Q: The target is a KaiB domain-containing protein from Hymenobacteraceae.

Target sequence: MHVFQLYINGHSPNSIEAVDTLLKICRENLNGNYQLDIIDIQKEPDKAEEAGIIAIPTLIRIAPTPVNRIIGALNVRSRVLAGLGIPSMHK

Starting nanobody, numbered sequentially along its chain: QVQLQESGGGLVQAGGSLRLSCAASGRTSNIVEIGWFRQAPGKEREFVATVRASSGTIVYADFVKGRFTLSRDNAKNMVYLQMNSLKPEDTAVYYCGAEYINRGPKTIRYLTYWGQGTQVTVSS

Modelled complex:
Amino acid sequence: MHVFQLYINGHSPNSIEAVDTLLKICRENLNGNYQLDIIDIQKEPDKAEEAGIIAIPTLIRIAPTPVNRIIGALNVRSRVLAGLGIPSMHK
Amino acid sequence: QVQLQESGGGLVQAGGSLRLSCAASGRTSNIVEIGWFRQAPGKEREFVATVRASSGTIVYADFVKGRFTLSRDNAKNMVYLQMNSLKPEDTAVYYCGAEYINRGPKTIRYLTYWGQGTQVTVSS
Repeated sequence: MHVFQLYINGHSPNSIEAVDTLLKICRENLNGNYQLDIIDIQKEPDKAEEAGIIAIPTLIRIAPTPVNRIIGALNVRSRVLAGLGIPSMHK
Repeated sequence: QVQLQESGGGLVQAGGSLRLSCAASGRTSNIVEIGWFRQAPGKEREFVATVRASSGTIVYADFVKGRFTLSRDNAKNMVYLQMNSLKPEDTAVYYCGAEYINRGPKTIRYLTYWGQGTQVTVSS
């Protein structure tokens, strides 16, 4: 099971694209076996600070371990797949 | 928040047909996609067919090859899978799965709710 947190600034274009890209990846590759939390840094500044968020958007994979982060370029599907170690051949 | 109950599984001979039903209850307006997945012994759960709630668009896995038809009755919150020309390879537990969006005050969460599954066994 994959567990993700995606930190966004809810009105930024990069944030909108990041949400869309990640949802596509999850639907196409994970067979419903995921949970995705979308966290707006304007609404959750303390949570962003505790997580060490320094740029938007940032994706954190909590599970499976080890914990991994991808900062920026989340609109590029191939970079997200490679950074998360998800094979792109899954139908 | 959402409960899914499958029915219609059973034992059939190869070439036979079954119709699976999924009854959804609870906060069904928050379902964004619903459909069928299956898991054979020793294998990972795999996608079979889903429908998007907003558009009505249906997607089938390649192995379906026109043998299965997904349909829905929105008034009854029912989703159906008509399975024809069944093969022994179709033997699996079939799960209804619904992608759900929870719009909390601080966090938006996407997750999938699952039914308990219904066994389909196709004998040769």

Every verdict on binding here is a prediction from a computed structure and its interface score, with nothing measured.

What happens when the binder's Arg109 is changed to Leu?

A: Arg109, in the CDR3 loop, rests against the target's Gln35 and forms a salt bridge with its Asp37. The mutation is a large predicted loss. No reliable bound arrangement emerges, possibly because leucine has no charge to pair with the aspartate.

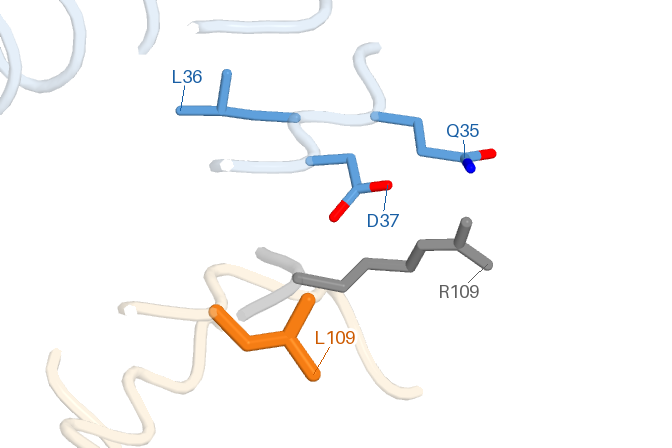
Arg109 to Leu, with the old side chain gray, the new one orange and target residues Gln35, Leu36 and Asp37 blue. Each close-up shows one of several predicted models, with close polar atoms joined by dashes; the text goes by what most predictions agree on, which may be fewer bonds.

Q: What about Arg109 to Glu?

A: This reverses the charge facing the target's Asp37, and the variant is a far poorer predicted binder than the start. Its placement is uncertain, but repulsion between two carboxylates is a plausible cause.

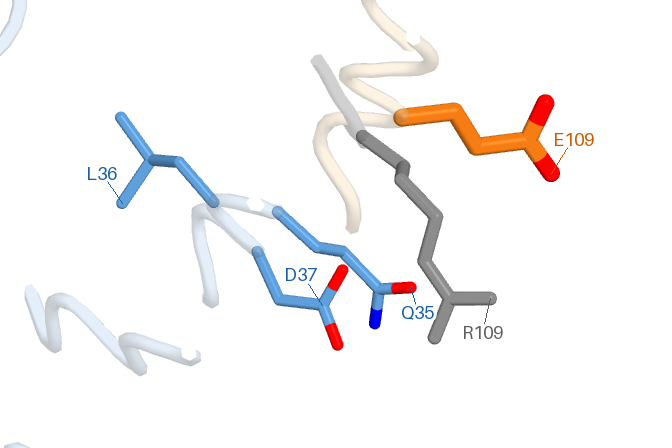
Arg109 to Glu, laid onto the earlier design's pose beside target Gln35, Leu36 and Asp37.

Q: How do Glu99 to Tyr and Thr112 to Gln fare together?

A: Both are in CDR3. Glu99 makes a salt bridge with target Arg27 and a hydrogen bond to target Tyr34, while Thr112 sits against target Gly32 and hydrogen-bonds to its backbone. The pair is far inferior to the start by the score, and no dependable complex forms. The larger side chains may fit badly, though neither can be blamed individually.

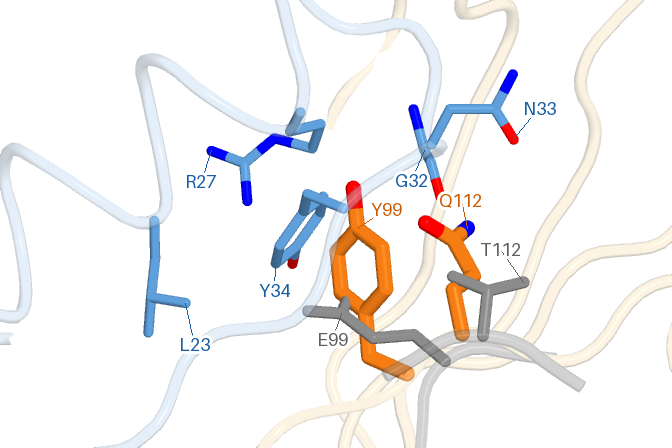
Glu99 to Tyr and Thr112 to Gln, with target Leu23, Arg27, Gly32 and Tyr34.

Q: And Arg109 to His?

A: Replacing the arginine beside target Gln35 and Asp37 with histidine is predicted to be very harmful. The binder finds no convincing position. Histidine is shorter and mostly neutral, so it probably cannot maintain the salt bridge.

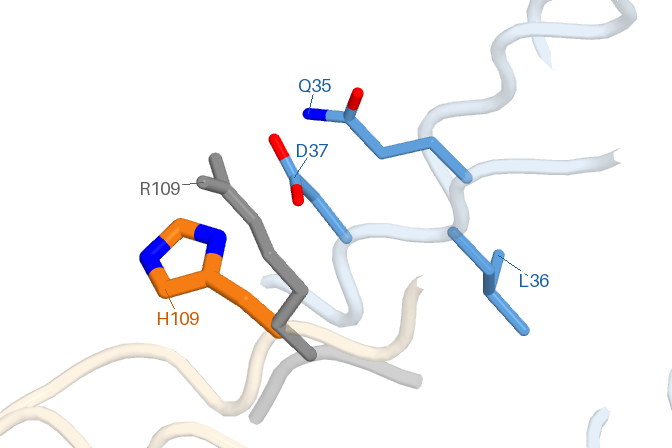
Arg109 to His near target Gln35, Leu36 and Asp37.

Q: What does Glu99 to Asp do?

A: It shortens the acid that reaches target Arg27 and Tyr34 by one carbon. The result is a large predicted loss against the start. Keeping the charge is evidently not enough, but without a trustworthy pose the contacts cannot say why.

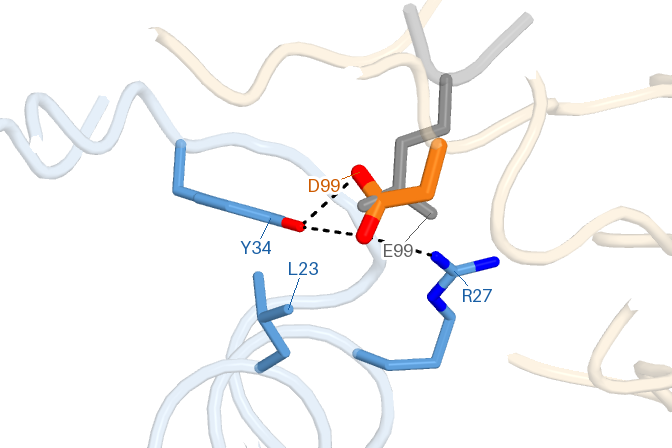
Glu99 to Asp beside target Leu23, Arg27 and Tyr34.

Q: Suppose Ile108 to Val is combined with Arg109 to Leu?

A: Ile108, in CDR3, lies against target Ile38, and their backbones share a hydrogen bond; Arg109 pairs with target Asp37. This variant is a much poorer predicted binder than the start and has no settled placement. Leu109 does similar damage alone, so the valine's effect is unknown.

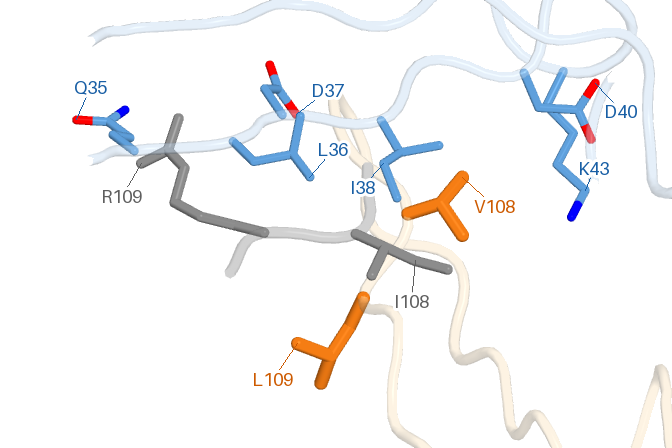
Ile108 to Val and Arg109 to Leu, with target Gln35, Leu36, Asp37 and Ile38.

Q: And Ile108 to Gln with Arg109 to Lys?

A: These replace the same partners of target Gln35, Asp37 and Ile38. By the score, the variant is far inferior to the start, and its pose is unresolved. Lysine stays positive but lacks arginine's broad hydrogen-bonding tip, which may matter, although the glutamine could also be responsible.

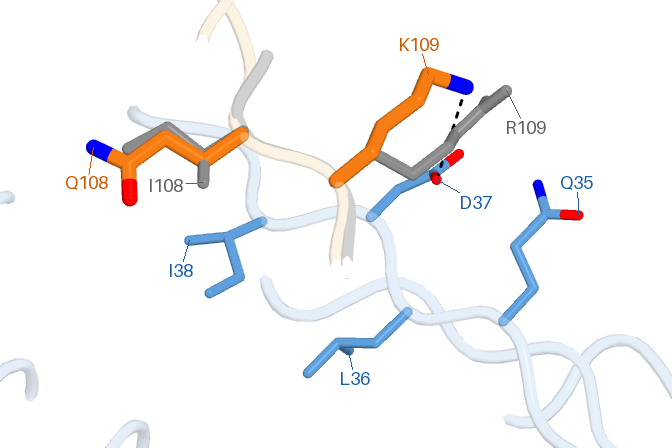
Ile108 to Gln and Arg109 to Lys along target Gln35 through Ile38.

Q: What comes of Thr107 to Phe?

A: Thr107, in CDR3, leans on target Asp37. The mutation is a predicted gain and is carried forward in the best design so far. Phe107 keeps that contact and also reaches target Ile39, suggesting that the ring covers nonpolar surface that threonine leaves open.

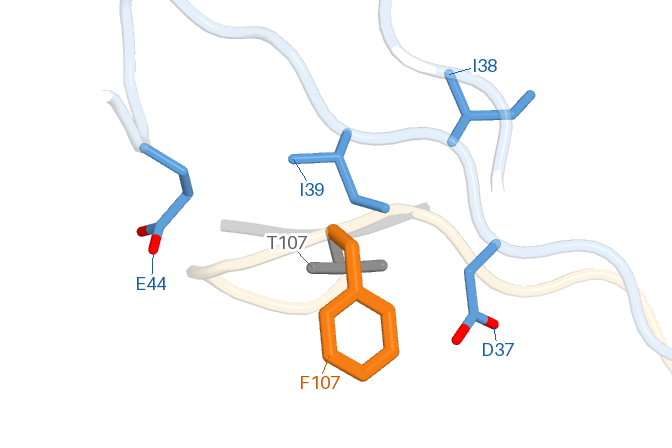
Thr107 to Phe among target Asp37, Ile38, Ile39 and Glu44.

Q: On that background, what about Tyr110 to Val?

A: Tyr110, also in CDR3, nestles against target Leu23 and Ile38 and makes a backbone hydrogen bond with target Leu36. The change is predicted to be very harmful. Valine retains the backbone bond and the Leu23 contact but loses Ile38, so it seems too small to span this hydrophobic patch.

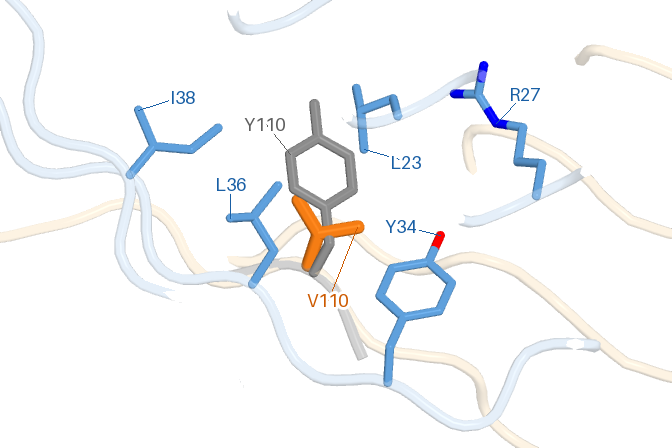
Tyr110 to Val, with target Leu23, Leu36 and Ile38.

Q: How does Arg109 to Ser compare?

A: It removes the long side chain that meets target Gln35 and Asp37, and is far inferior by the score to the best design so far. No clear docking emerges. A small, neutral hydroxyl probably cannot stand in for the salt bridge.

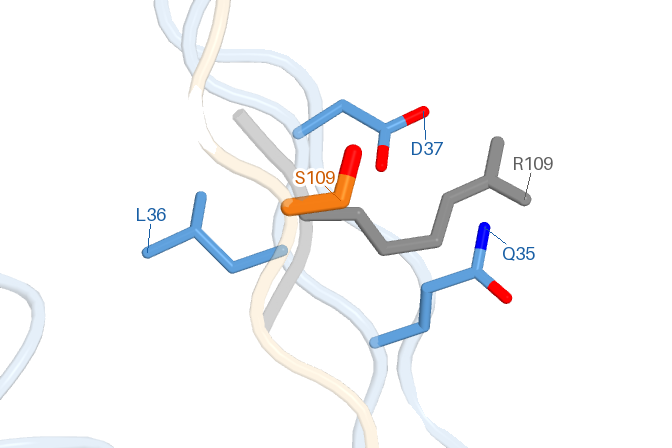
Arg109 to Ser, laid onto the earlier design's pose near target Gln35, Leu36 and Asp37.

Q: What about Arg52 to His together with Leu111 to Tyr?

A: Arg52, in CDR2, sits near the similarly charged target Arg27, and Leu111, in CDR3, only grazes target Tyr34. Together the mutations bring a large predicted loss. His52 has no consistent target contact, Tyr111 still just brushes Tyr34, and the binder's Thr112 loses its packing against target Gly32. Any relief of repulsion appears outweighed, but the two effects cannot be separated.

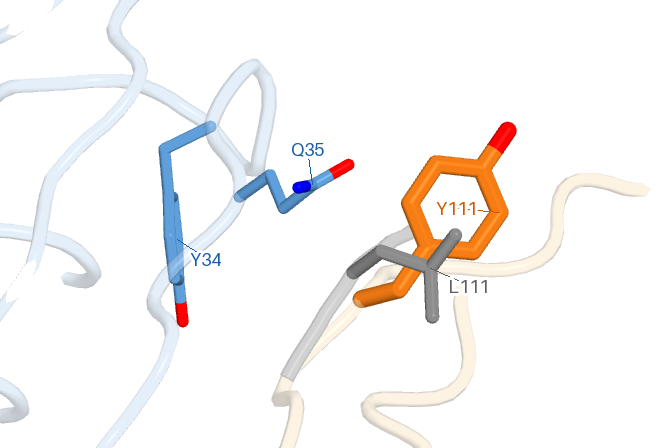
Leu111 to Tyr beside target Tyr34 and Gln35.

Q: And Ile108 to Leu?

A: In the best design so far, Ile108 holds target Ile38 through a backbone hydrogen bond. The leucine variant is a poorer predicted binder. That bond persists, so the contacts do not explain the drop.

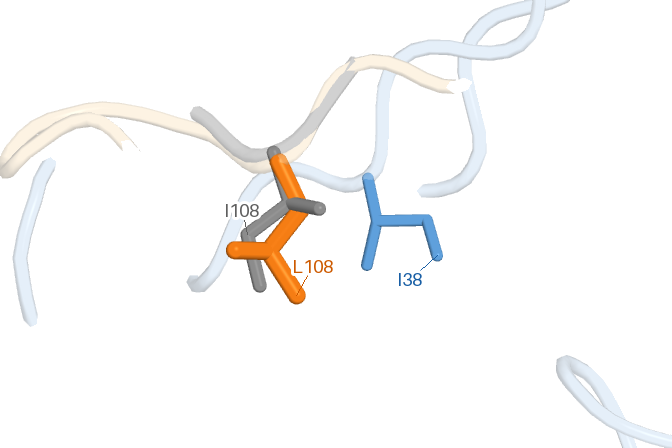
Ile108 to Leu next to target Ile38.

Q: What happens with Tyr110 to Lys?

A: The ring lying on target Leu23 and Ile38 gives way to a flexible, charged chain. A large predicted loss follows, with no credible bound structure. Lysine likely suits that nonpolar surface poorly.

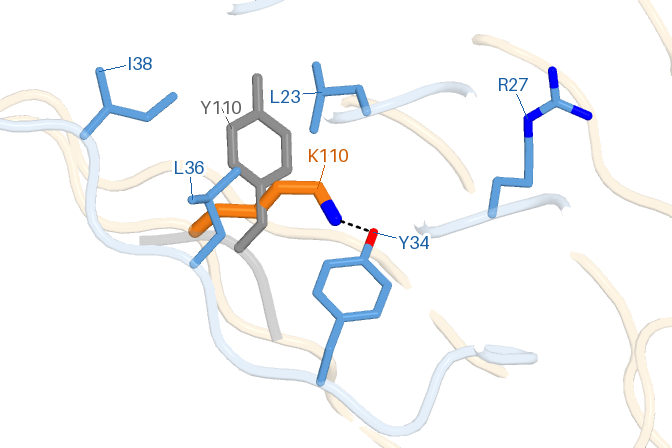
Tyr110 to Lys, with target Leu23, Arg27, Leu36 and Ile38.

Q: And Tyr110 to Gln?

A: This offers target Leu23 and Ile38 a neutral amide in place of the ring. It is much inferior by the score, and the binder cannot be placed reliably. Since valine, lysine and glutamine all fall short, the missing ring is a likelier common cause than charge.

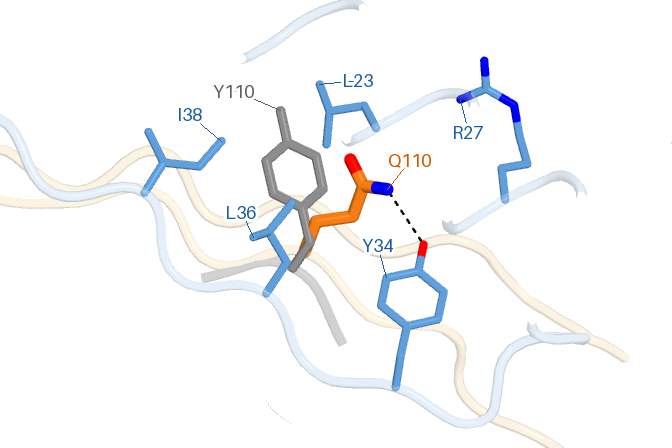
Tyr110 to Gln near target Leu23, Leu36 and Ile38.

Q: What does Arg109 to Asn give?

A: A short amide replaces the partner of target Gln35 and Asp37, which is predicted to be harmful. The binder adopts a different pose, in which Asn109 hydrogen-bonds to target Asn9. That shift fits the idea that arginine helps anchor the original arrangement.

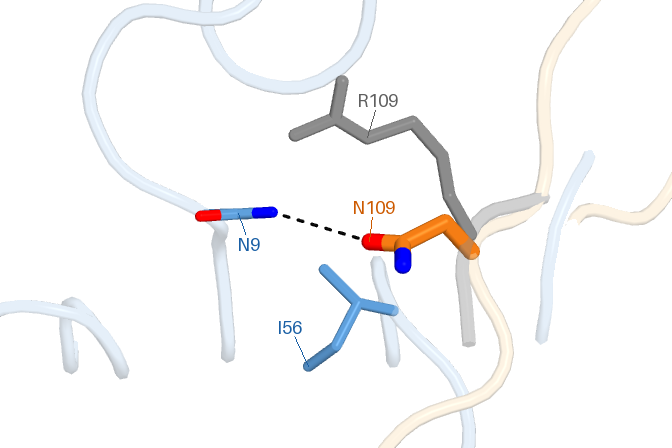
Arg109 to Asn near target Asn9 and Ile56, with the old binder laid onto the new pose.

Q: How about Glu33 to Lys?

A: Glu33, in CDR1, forms a salt bridge with target Arg27 in the best design so far. The reversal is a predicted loss. Lys33 puts a positive charge near that arginine, so repulsion is the likely reason. The binder's framework residue Phe47 also loses its backbone hydrogen bond to target Asn31.

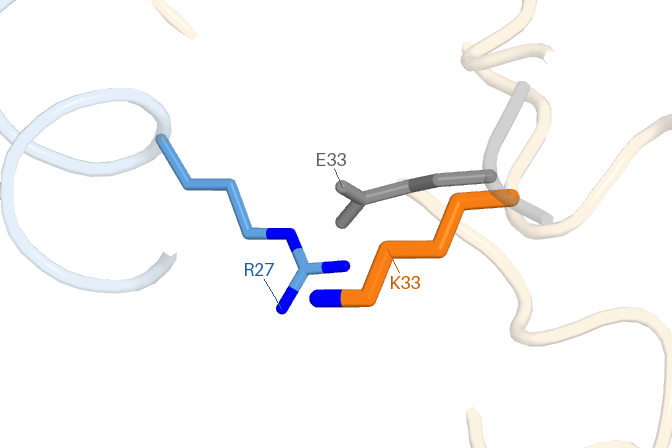
Glu33 to Lys beside target Arg27.

Q: What if Ile108 to Trp accompanies Tyr110 to Leu?

A: Ile108 and Tyr110 bond to the backbone of target Ile38 and Leu36 respectively, and the tyrosine covers target Leu23 and Ile38. This variant is a far poorer predicted binder, without a well-defined pose. Losing the tyrosine could be enough, judging by its other replacements, but the bulky tryptophan may contribute.

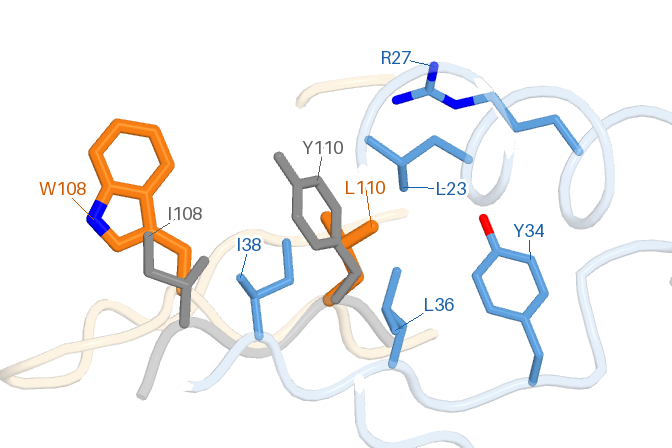
Ile108 to Trp and Tyr110 to Leu, laid onto the earlier design's pose by target Leu23, Leu36 and Ile38.

Q: And Ile108 to Asp with Leu111 to Gln?

A: Ile108 has its backbone bond to target Ile38, while Leu111 hardly meets target Tyr34. The pair is superior by the score, and both join Phe107 in the best design so far. Asp108 keeps the backbone bond, Gln111 skims target Tyr34 and Gln35, and the binder's Glu33 and Phe47 gain packing against target Arg27. Polar residues may suit these lightly engaged positions and let the binder settle differently, though neither mutation can be credited alone.

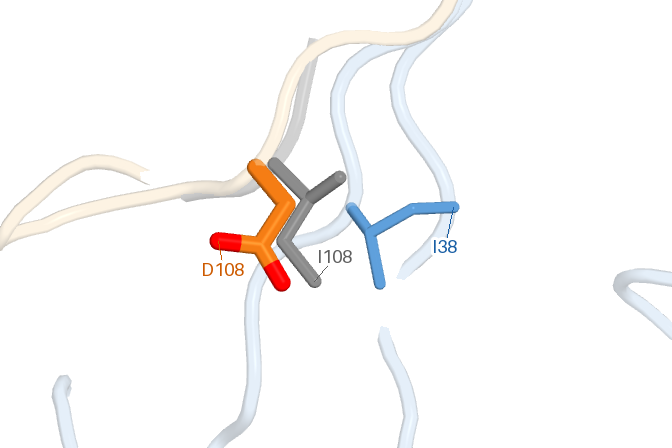
Ile108 to Asp next to target Ile38.

Q: What follows from Glu99 to Ala?

A: At this stage Glu99 still has its salt bridge to target Arg27. Trimming it is predicted to be helpful, and the mutation is kept. Ala99 makes only glancing contact with target Tyr34, and the binder's Glu33 loses its packing on Arg27 but retains its salt bridge. The contacts offer no clear explanation. Perhaps a second acid is unnecessary beside Arg27 and costly to strip of water.

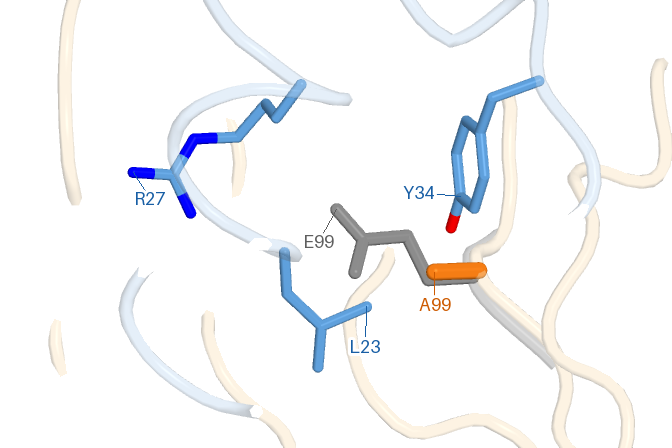
Glu99 to Ala, with target Leu23, Arg27 and Tyr34.

Q: Which design is best overall?

A: The one carrying Glu99 to Ala, Thr107 to Phe, Ile108 to Asp and Leu111 to Gln. It is a far better predicted binder than the start, with a confidently modeled interface.

Final sequence: QVQLQESGGGLVQAGGSLRLSCAASGRTSNIVEIGWFRQAPGKEREFVATVRASSGTIVYADFVKGRFTLSRDNAKNMVYLQMNSLKPEDTAVYYCGAAYINRGPKFDRYQTYWGQGTQVTVSS

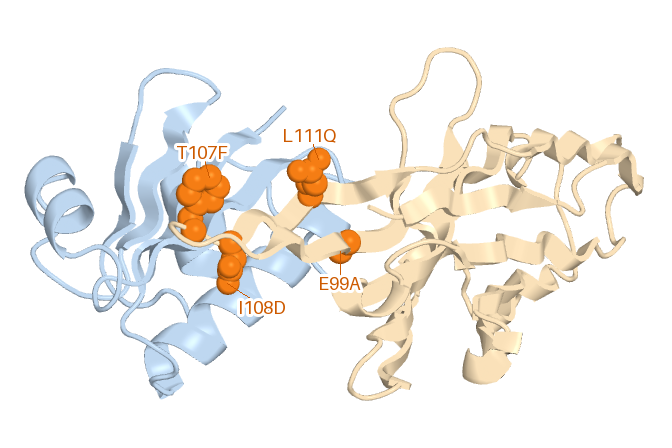
The whole final complex, with the target pale blue, the binder pale orange and side chains that differ from the start as orange spheres.

Q: What does this target want from a binder?

A: The predictions favor a CDR3 that runs along the target's strand, with binder positions 108 and 110 bonding to the backbone of target Ile38 and Leu36. They favor arginine at 109 for target Asp37, tyrosine at 110 for the hydrophobic patch of target Val19, Leu23, Leu36 and Ile38, and phenylalanine at 107 against Asp37. Aspartate at 108 and glutamine at 111 are favored as a pair, and a small alanine is preferred at 99.

On the target's helix, Arg27 is met by the binder's acidic Glu33, with Phe47, Thr50 and Val59 packed around it, while binder Arg52 pairs with target Asp20. The binder's Phe37, Arg45, Thr112 and Trp114 hold the target's loop at Asn31 and Gly32, though none of these four is tested alone.

The predictions argue against replacing the binder's Arg109, giving up its ring at 110, putting aspartate at 99 or leucine at 108, and placing a positive charge at 33.